Our target is an ArsR family transcriptional regulator, one of a group of DNA-binding proteins best known for sensing metals. The site we're looking at is a largely helical surface, rich in arginine, with strands alongside it.

Here is the target: MSARMHLSSAQDAHPRPPGDSDAYARAAEVLALLGDRTRLILLKRLAGGEADVSTLTRASGAARPAVSQHLARLRLAGVVSTRKDGRRVVYSLPEGPVRRVVDEALRLTDR

And here is the starting minibinder, 65 residues long: GPFAPLPGETPEERIARIERKLRLVRLVFETLEDINRSDPEFTEADRAEMRREHERIAAEILAAP

Modelled complex:
Amino acid sequence: MSARMHLSSAQDAHPRPPGDSDAYARAAEVLALLGDRTRLILLKRLAGGEADVSTLTRASGAARPAVSQHLARLRLAGVVSTRKDGRRVVYSLPEGPVRRVVDEALRLTDR
Amino acid sequence: GPFAPLPGETPEERIARIERKLRLVRLVFETLEDINRSDPEFTEADRAEMRREHERIAAEILAAP
């Protein structure tokens, strides 16, 4: 029992720490994020190297405003990282589980 | 509204939830600003459409539980 639970709620009947069921909810949110055709194209391009918005627009064939909102959603979810290079913002997909999920999902389709 | 208390939510939990939503909305518009600043090829029509798209994302964040 933590000091933050002093209010004598029924939390003594919670044998597990908070967040166990939240892991499935968070995973489902990530998978839903990846379930967009344009976002998968952007993520696959980023798996091949970092890129700015102009490069990503060209790679995806989507309208620039649509690419912009997809990048916002990916950045919001922590899926992509950014760095500033002068005035440019360069996007990258870190090595890790999201990259692996994207690669495996594409393998299922025999790209 | 979107900031109304949730069932069983303490005032402290409500404040934390509101603060998280506002941080996420701020990130959305920071991303828009970064993109606008970094690519001069955008027309004013493009910038208006990007703003509308980002406003939609912000509205989704505010509407979520």
């Amino acid at each position: 029992m933590s000091a933050r639970m002093h209010l004598s709620s029924a939390q003594d009947a919670h044998p597990r720490p908070p967040g166990d069921s939240d892991a499935y909810a968070r995973a489902a949110e990530v998978l839903a994020l990846l379930g967009d055709r344009t976002r998968l194209i952007l993520l696959k391009r980023l798996a091949g190297g970092e890129a700015d918005v102009s490069t990503l627009t060209r790679a995806s064939g989507a309208a620039r405003p649509a690419v912009s909102q997809h990048l916002a959603r990916l950045r919001l979810a922590g899926v992509v990282s950014t760095r500033k290079d002068g005035r440019r913002v360069v996007y990258s997909l870190p090595e890790g589980p999201v990259r692996r999920v994207v690669d495996e999902a594409l393998r299922l389709t025999d790209r | 509204g979107p900031f109304a208390p949730l069932p069983g939510e303490t005032p402290e939990e409500r404040i934390a939830r509101i603060e998280r939503k506002l941080r996420l909305v701020r990130l959305v518009f920071e991303t828009l600003e970064d993109i606008n600043r970094s690519d001069p090829e955008f027309t004013e029509a493009d910038r208006a459409e990007m703003r509308r798209e980002h406003e939609r994302i912000a509205a989704e964040i505010l509407a979520a539980p």

The binder met the site with two helices and the loop between them. Each mutant was compared with the best design so far, which I'll call the reference. Every structure and change in binding I describe was computed, not measured.

## Glu41Ser

So here was the deal with Glu41Ser: predicted binding stayed about the same. This loop glutamate had formed a salt bridge with target Arg64, and serine offered a hydrogen bond instead, perhaps an adequate substitute. Binder Val28 also picked up target Leu76. The start remained the reference.

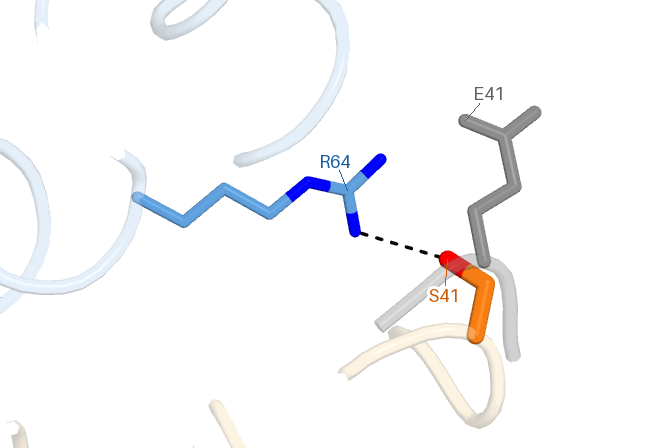
Here is Glu41Ser, with the old side chain in gray, the new one in orange and target Arg64 in blue. Each close-up shows one of several predicted models, with close polar atoms joined by dashes; the discussion ignores those that don't recur across predictions.

## Thr31Ile

Checked in silico, Thr31Ile looked like a downgrade. On the first helix, threonine had rested against target Ala72 and Arg75, hydrogen bonding to the arginine. Isoleucine lacks the hydroxyl for that bond, a plausible cause, though the mutant couldn't be placed reliably. Threonine stayed.

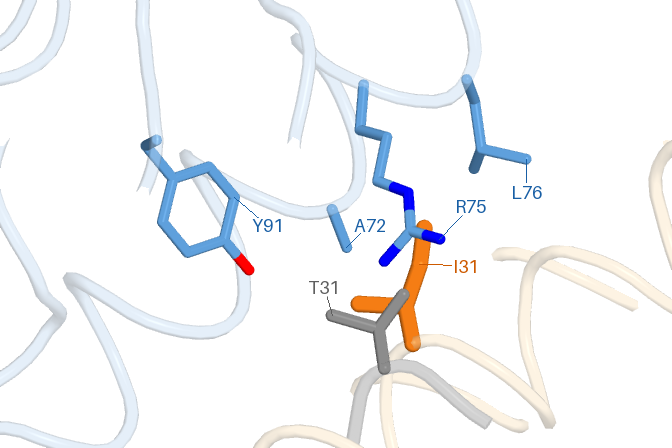
Thr31Ile appears with target Ala72, Arg75, Leu76 and Tyr91.

## Asp39Ile

The change was Asp39Ile, and the predicted hold on the target was looser. The loop aspartate had made a hydrogen bond to target Ser54 and a salt bridge to target Arg64. A hydrocarbon side chain can do neither, which may explain the loss, although the mutant's binding position was uncertain. It was dropped.

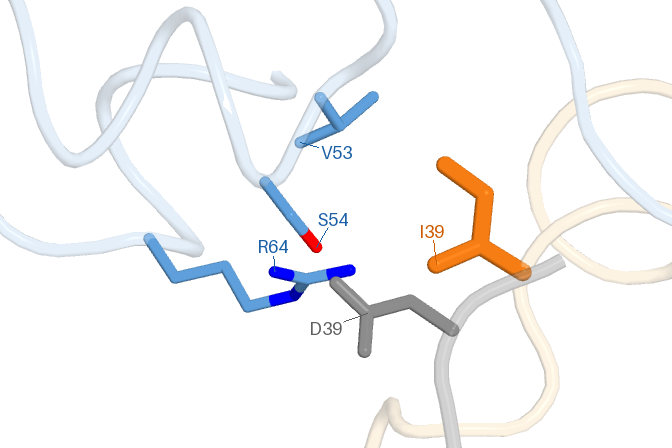
This is Asp39Ile beside target Val53, Ser54 and Arg64.

## Leu24Lys

With Leu24Lys, the story was far better predicted binding. Both side chains lay against target Leu76 from the first helix. Nearby, binder Val28 gained contact with that leucine, while binder Thr31 lost its packing against target Arg75.

Lysine can pack with its carbon chain while keeping its charge in water, which might suit a partly exposed position, but the contacts don't explain so large a gain. This mutant became the reference.

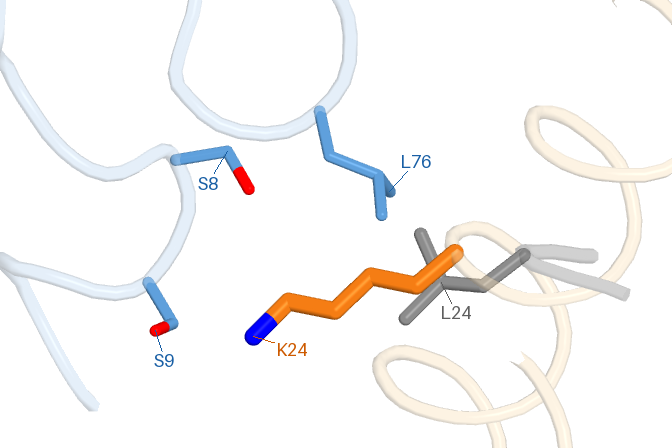
Leu24Lys is shown with target Ser8, Ser9 and Leu76.

## Phe42Ala

On the computer, Phe42Ala looked like an upgrade. The loop phenylalanine had leaned on target Arg64, whereas alanine only grazed it. So less contact went with a better result, possibly because a rigid ring was awkward beside an arginine that also had acidic partners. Ala42 joined Lys24 in the reference.

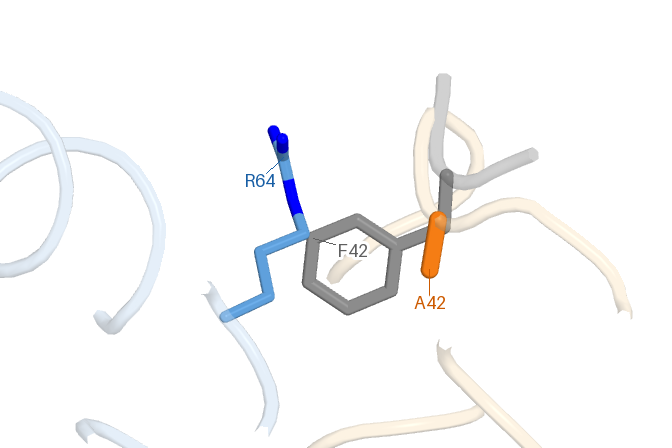
Here we see Phe42Ala and target Arg64.

## Ile61Val

Next came Ile61Val, and the modelled hold was neither tighter nor looser. On the second helix, isoleucine had sat against target Leu76, which the shorter valine hardly reached. Binder Ser38 also lost a hydrogen bond to the backbone of target Arg87. Apparently both contacts were dispensable, and the reference stood.

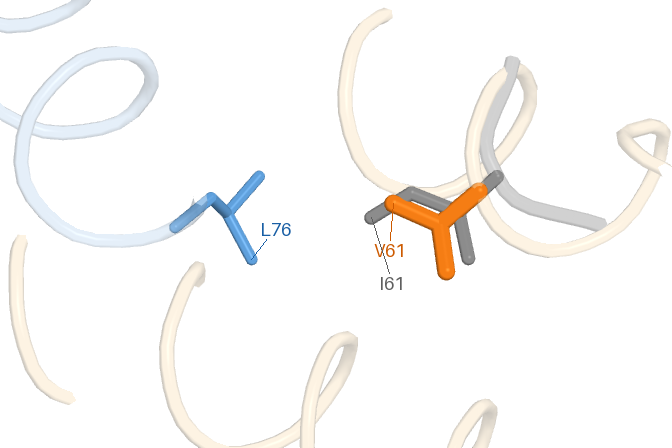
Ile61Val is drawn with target Leu76.

## Met50Gln and Ile61Val

Here was the deal with Met50Gln plus Ile61Val: the pair was predicted to bind better. Glutamine, on the second helix, kept methionine's contacts with target Pro65 and Ser68, and valine again just brushed target Leu76. Binder Ser38 lost its bond to the backbone of target Arg87, and binder Asp46 left target Pro65.

Since Ile61Val alone had made little difference, the comparison points to glutamine, at least in this pairing. Its amide may suit the polar surroundings, though no new bond showed that. Both mutations entered the reference.

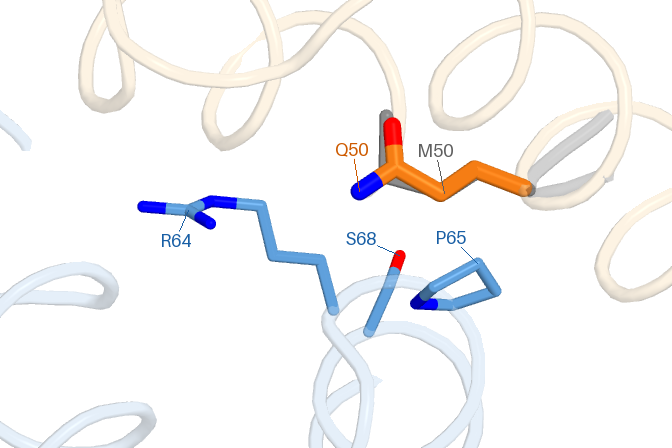
This view shows Met50Gln with target Arg64, Pro65 and Ser68.

## Asp46Trp

In silico, Asp46Trp looked like a major downgrade. In the reference, this second-helix aspartate lay against target Arg64. Tryptophan added bulk and removed a negative charge beside that arginine. Either could have hurt, but there was no trustworthy model of the complex to consult. Aspartate was kept.

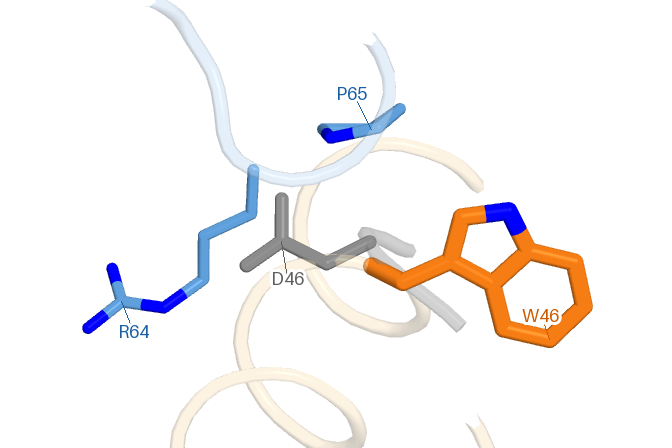
Asp46Trp is laid onto the earlier design's pose, with target Arg64 and Pro65.

## Ala42Asp

The mutation was Ala42Asp, and its computed effect was a far looser hold. Where alanine had scarcely met target Arg64, aspartate formed a salt bridge. But binder Glu41 lost its own bridge to that arginine, binder Asp46 lost contact with it, and binder Asp39 came away from target Val53. My reading is that another acid disrupted an already acidic loop. Alanine stayed.

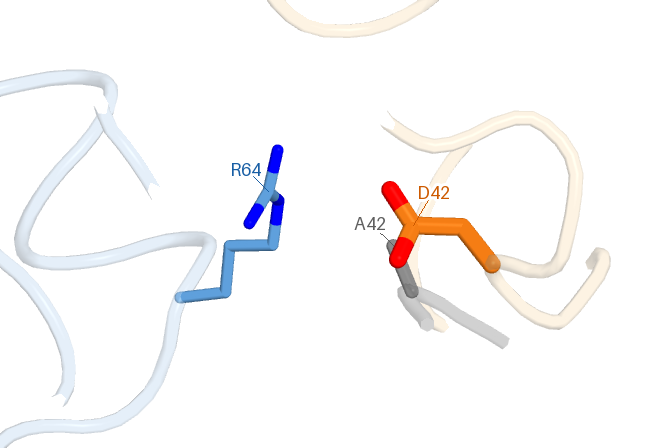
Ala42Asp appears beside target Arg64.

## His54Phe

As for His54Phe, it was predicted to bind far worse. Histidine had nestled against target Ser68 and Ala72, while phenylalanine found no lasting partner. Binder Asp34 gained a salt bridge to target Lys84, but binder Ser38, Asp39 and Glu41 lost interactions with target Val89, Val53 and Arg64, respectively. The smaller, polar ring may have helped seat the whole binder, and the reference retained it.

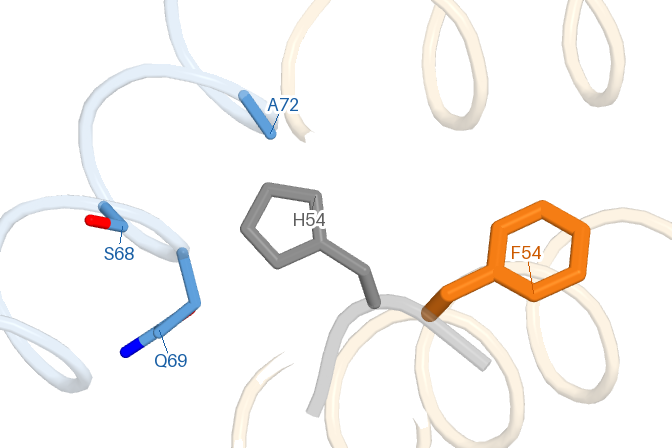
Here is His54Phe with target Ser68, Gln69 and Ala72.

## Asp46Lys

Checked computationally, Asp46Lys came out as a severe downgrade. Aspartate's contact with target Arg64 gave way to a complex with no dependable arrangement. Charge repulsion is a tempting explanation, but neutral tryptophan had also fared badly, so losing the small acidic side chain is the likelier common cause. The reference was unchanged.

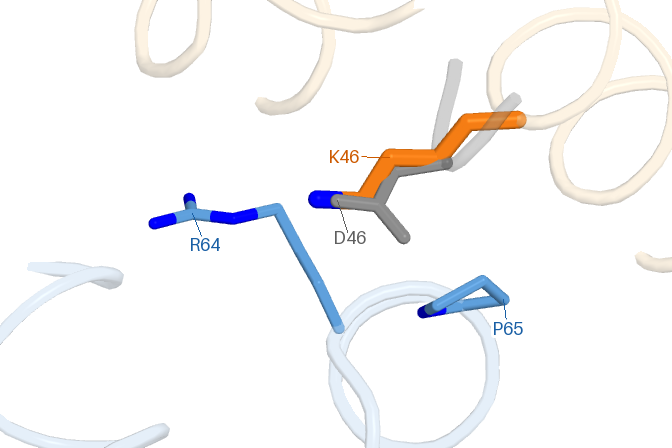
Asp46Lys is shown with target Arg64 and Pro65.

## Ile57Met

The change was Ile57Met; the expected grip was looser. Isoleucine had touched target Gln69 and Arg73 from the second helix. Methionine kept both and also reached target Ala72 and Leu76, so the contacts don't account for the decline. Perhaps ordering a more flexible chain carried a cost. Isoleucine remained.

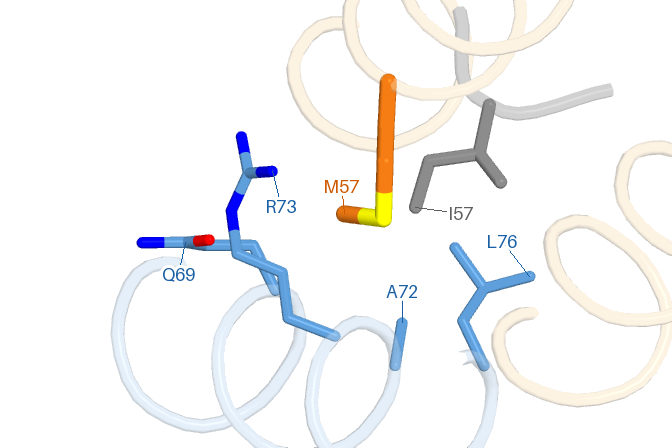
This is Ile57Met among target Gln69, Ala72, Arg73 and Leu76.

## Ala42Met

The deal with Ala42Met was roughly unchanged predicted binding. Methionine restored the packing against target Arg64 that alanine had mostly given up. Binder Gln50 gained a hydrogen bond to target Ser68, binder Asp46 traded target Arg64 for Pro65, and binder Asp39 lost target Val53. Size alone, then, probably wasn't phenylalanine's problem, since a long, flexible, neutral chain was tolerated. The reference kept alanine.

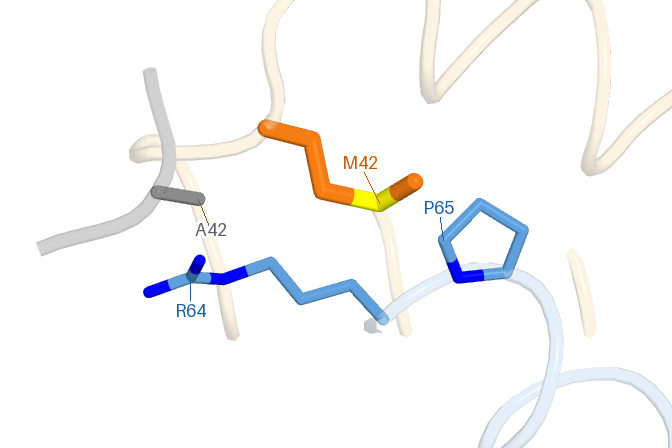
Ala42Met is drawn beside target Arg64 and Pro65.

## Val28Phe

In the calculation, Val28Phe looked like a large downgrade. Valine had contacted target Leu76. Phenylalanine reached target Ala72 as well, and the binder shifted. Its Leu32 and Ile35 gained contacts, but its Lys24 left target Leu76, and target Arg75 lost both the packing from binder Leu27 and the hydrogen bond from binder Thr31. The ring probably pushed the first helix out of place. Valine stayed.

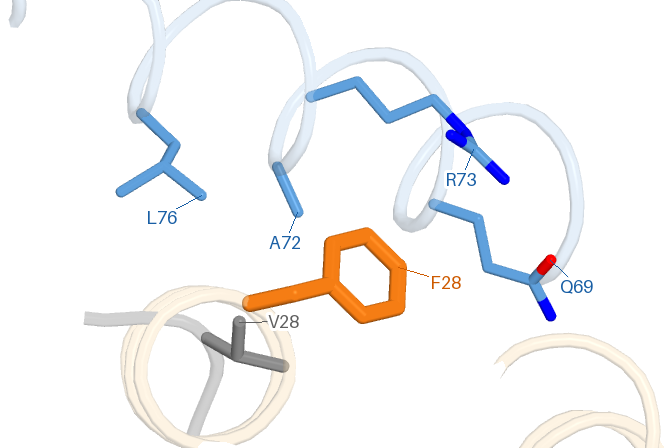
Val28Phe appears with target Gln69, Ala72, Arg73 and Leu76.

## Leu27Glu

Then came Leu27Glu, with a looser predicted hold. Leucine had lain across target Arg75 and Leu76. Glutamate still touched the latter and formed a salt bridge with the former. That bridge presumably didn't repay the lost hydrophobic packing and the cost of drawing a charge out of water. The mutant was set aside.

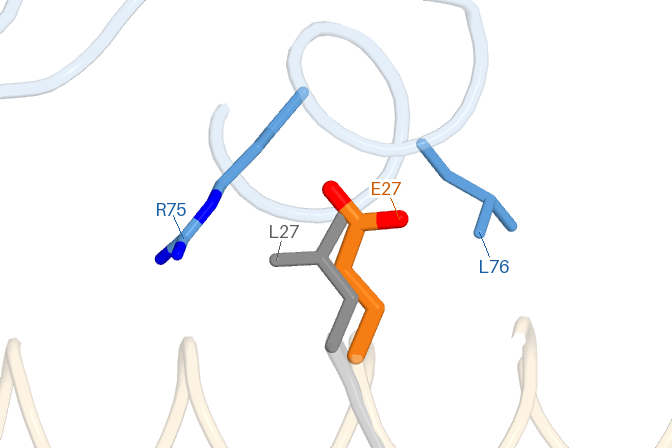
Here is Leu27Glu with target Arg75 and Leu76.

## Leu27Gln and Ala42Asp

With Leu27Gln and Ala42Asp together, the story was far worse modelled binding. Glutamine kept target Leu76 but lost target Arg75, while aspartate lay against target Arg64 and again bridged to it. Binder Ile35 and Asp39 lost target Val53, and binder Ser38 lost its hydrogen bond to the backbone of target Val89. Ala42Asp alone had already been very damaging, so glutamine's share is unclear. Neither was carried forward.

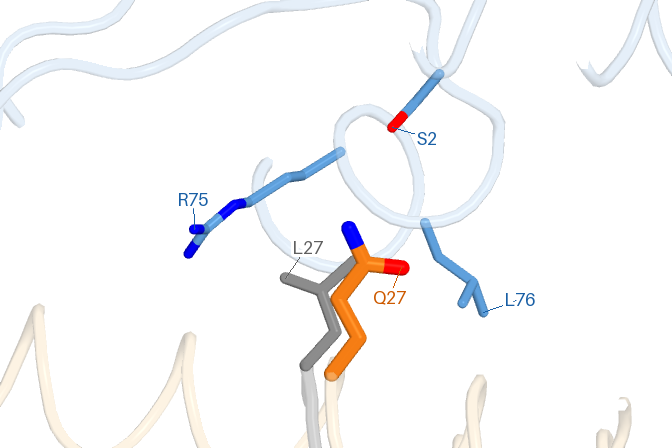
This view shows Leu27Gln with target Ser2, Arg75 and Leu76.

## Glu49Tyr and Gln50Lys

Checked in silico, Glu49Tyr with Gln50Lys looked like a steep downgrade. Both positions still touched target Pro65, which binder Asp46 now reached too, and lysine kept target Ser68. Farther off, binder Ile35 and Asp39 lost target Val53, and binder Ser38 lost its bond to target Val89. A more positive helix may suit this arginine-rich surface poorly, but neither mutation was tried alone, so we can't divide the blame. The reference stood.

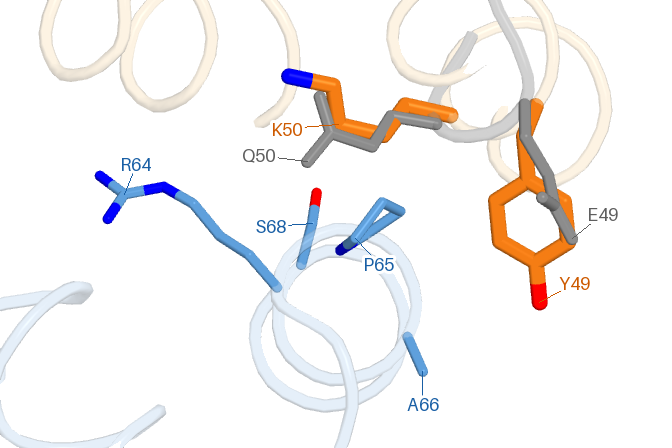
Glu49Tyr and Gln50Lys appear with target Arg64, Pro65, Ala66 and Ser68.

## The resulting design

The best design overall carried Leu24Lys, Phe42Ala, Met50Gln and Ile61Val. It was predicted to bind far better than the start, with a confidently modelled interface.

Here is its sequence: GPFAPLPGETPEERIARIERKLRKVRLVFETLEDINRSDPEATEADRAEQRREHERIAAEVLAAP

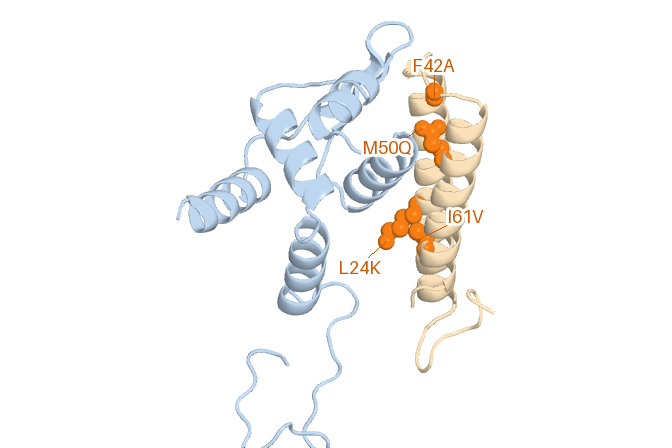
The whole final complex shows the target in pale blue, the binder in pale orange and the side chains that differ from the start as orange spheres.

So what did this target want? On the binder's first helix, the predictions favored lysine at 24, leucine at 27 and a compact valine at 28, all around target Leu76. They also favored a hydroxyl at 31 for target Arg75, which binder Asp34 engaged through a salt bridge.

Around target Arg64, they favored keeping binder Asp39 and Asp46, with neutral alanine or methionine at 42, while 41 accepted glutamate or serine. Along the second helix, the preference was for polar glutamine at 50, histidine at 54 and branched isoleucine at 57, with either isoleucine or valine at 61.

They argued against phenylalanine at binder positions 28, 42 and 54, isoleucine in place of the polar groups at 31 and 39, and added positive charge around 46 to 50. They also argued against acids at 27 and 42, where a new salt bridge to a target arginine came with weaker predicted binding.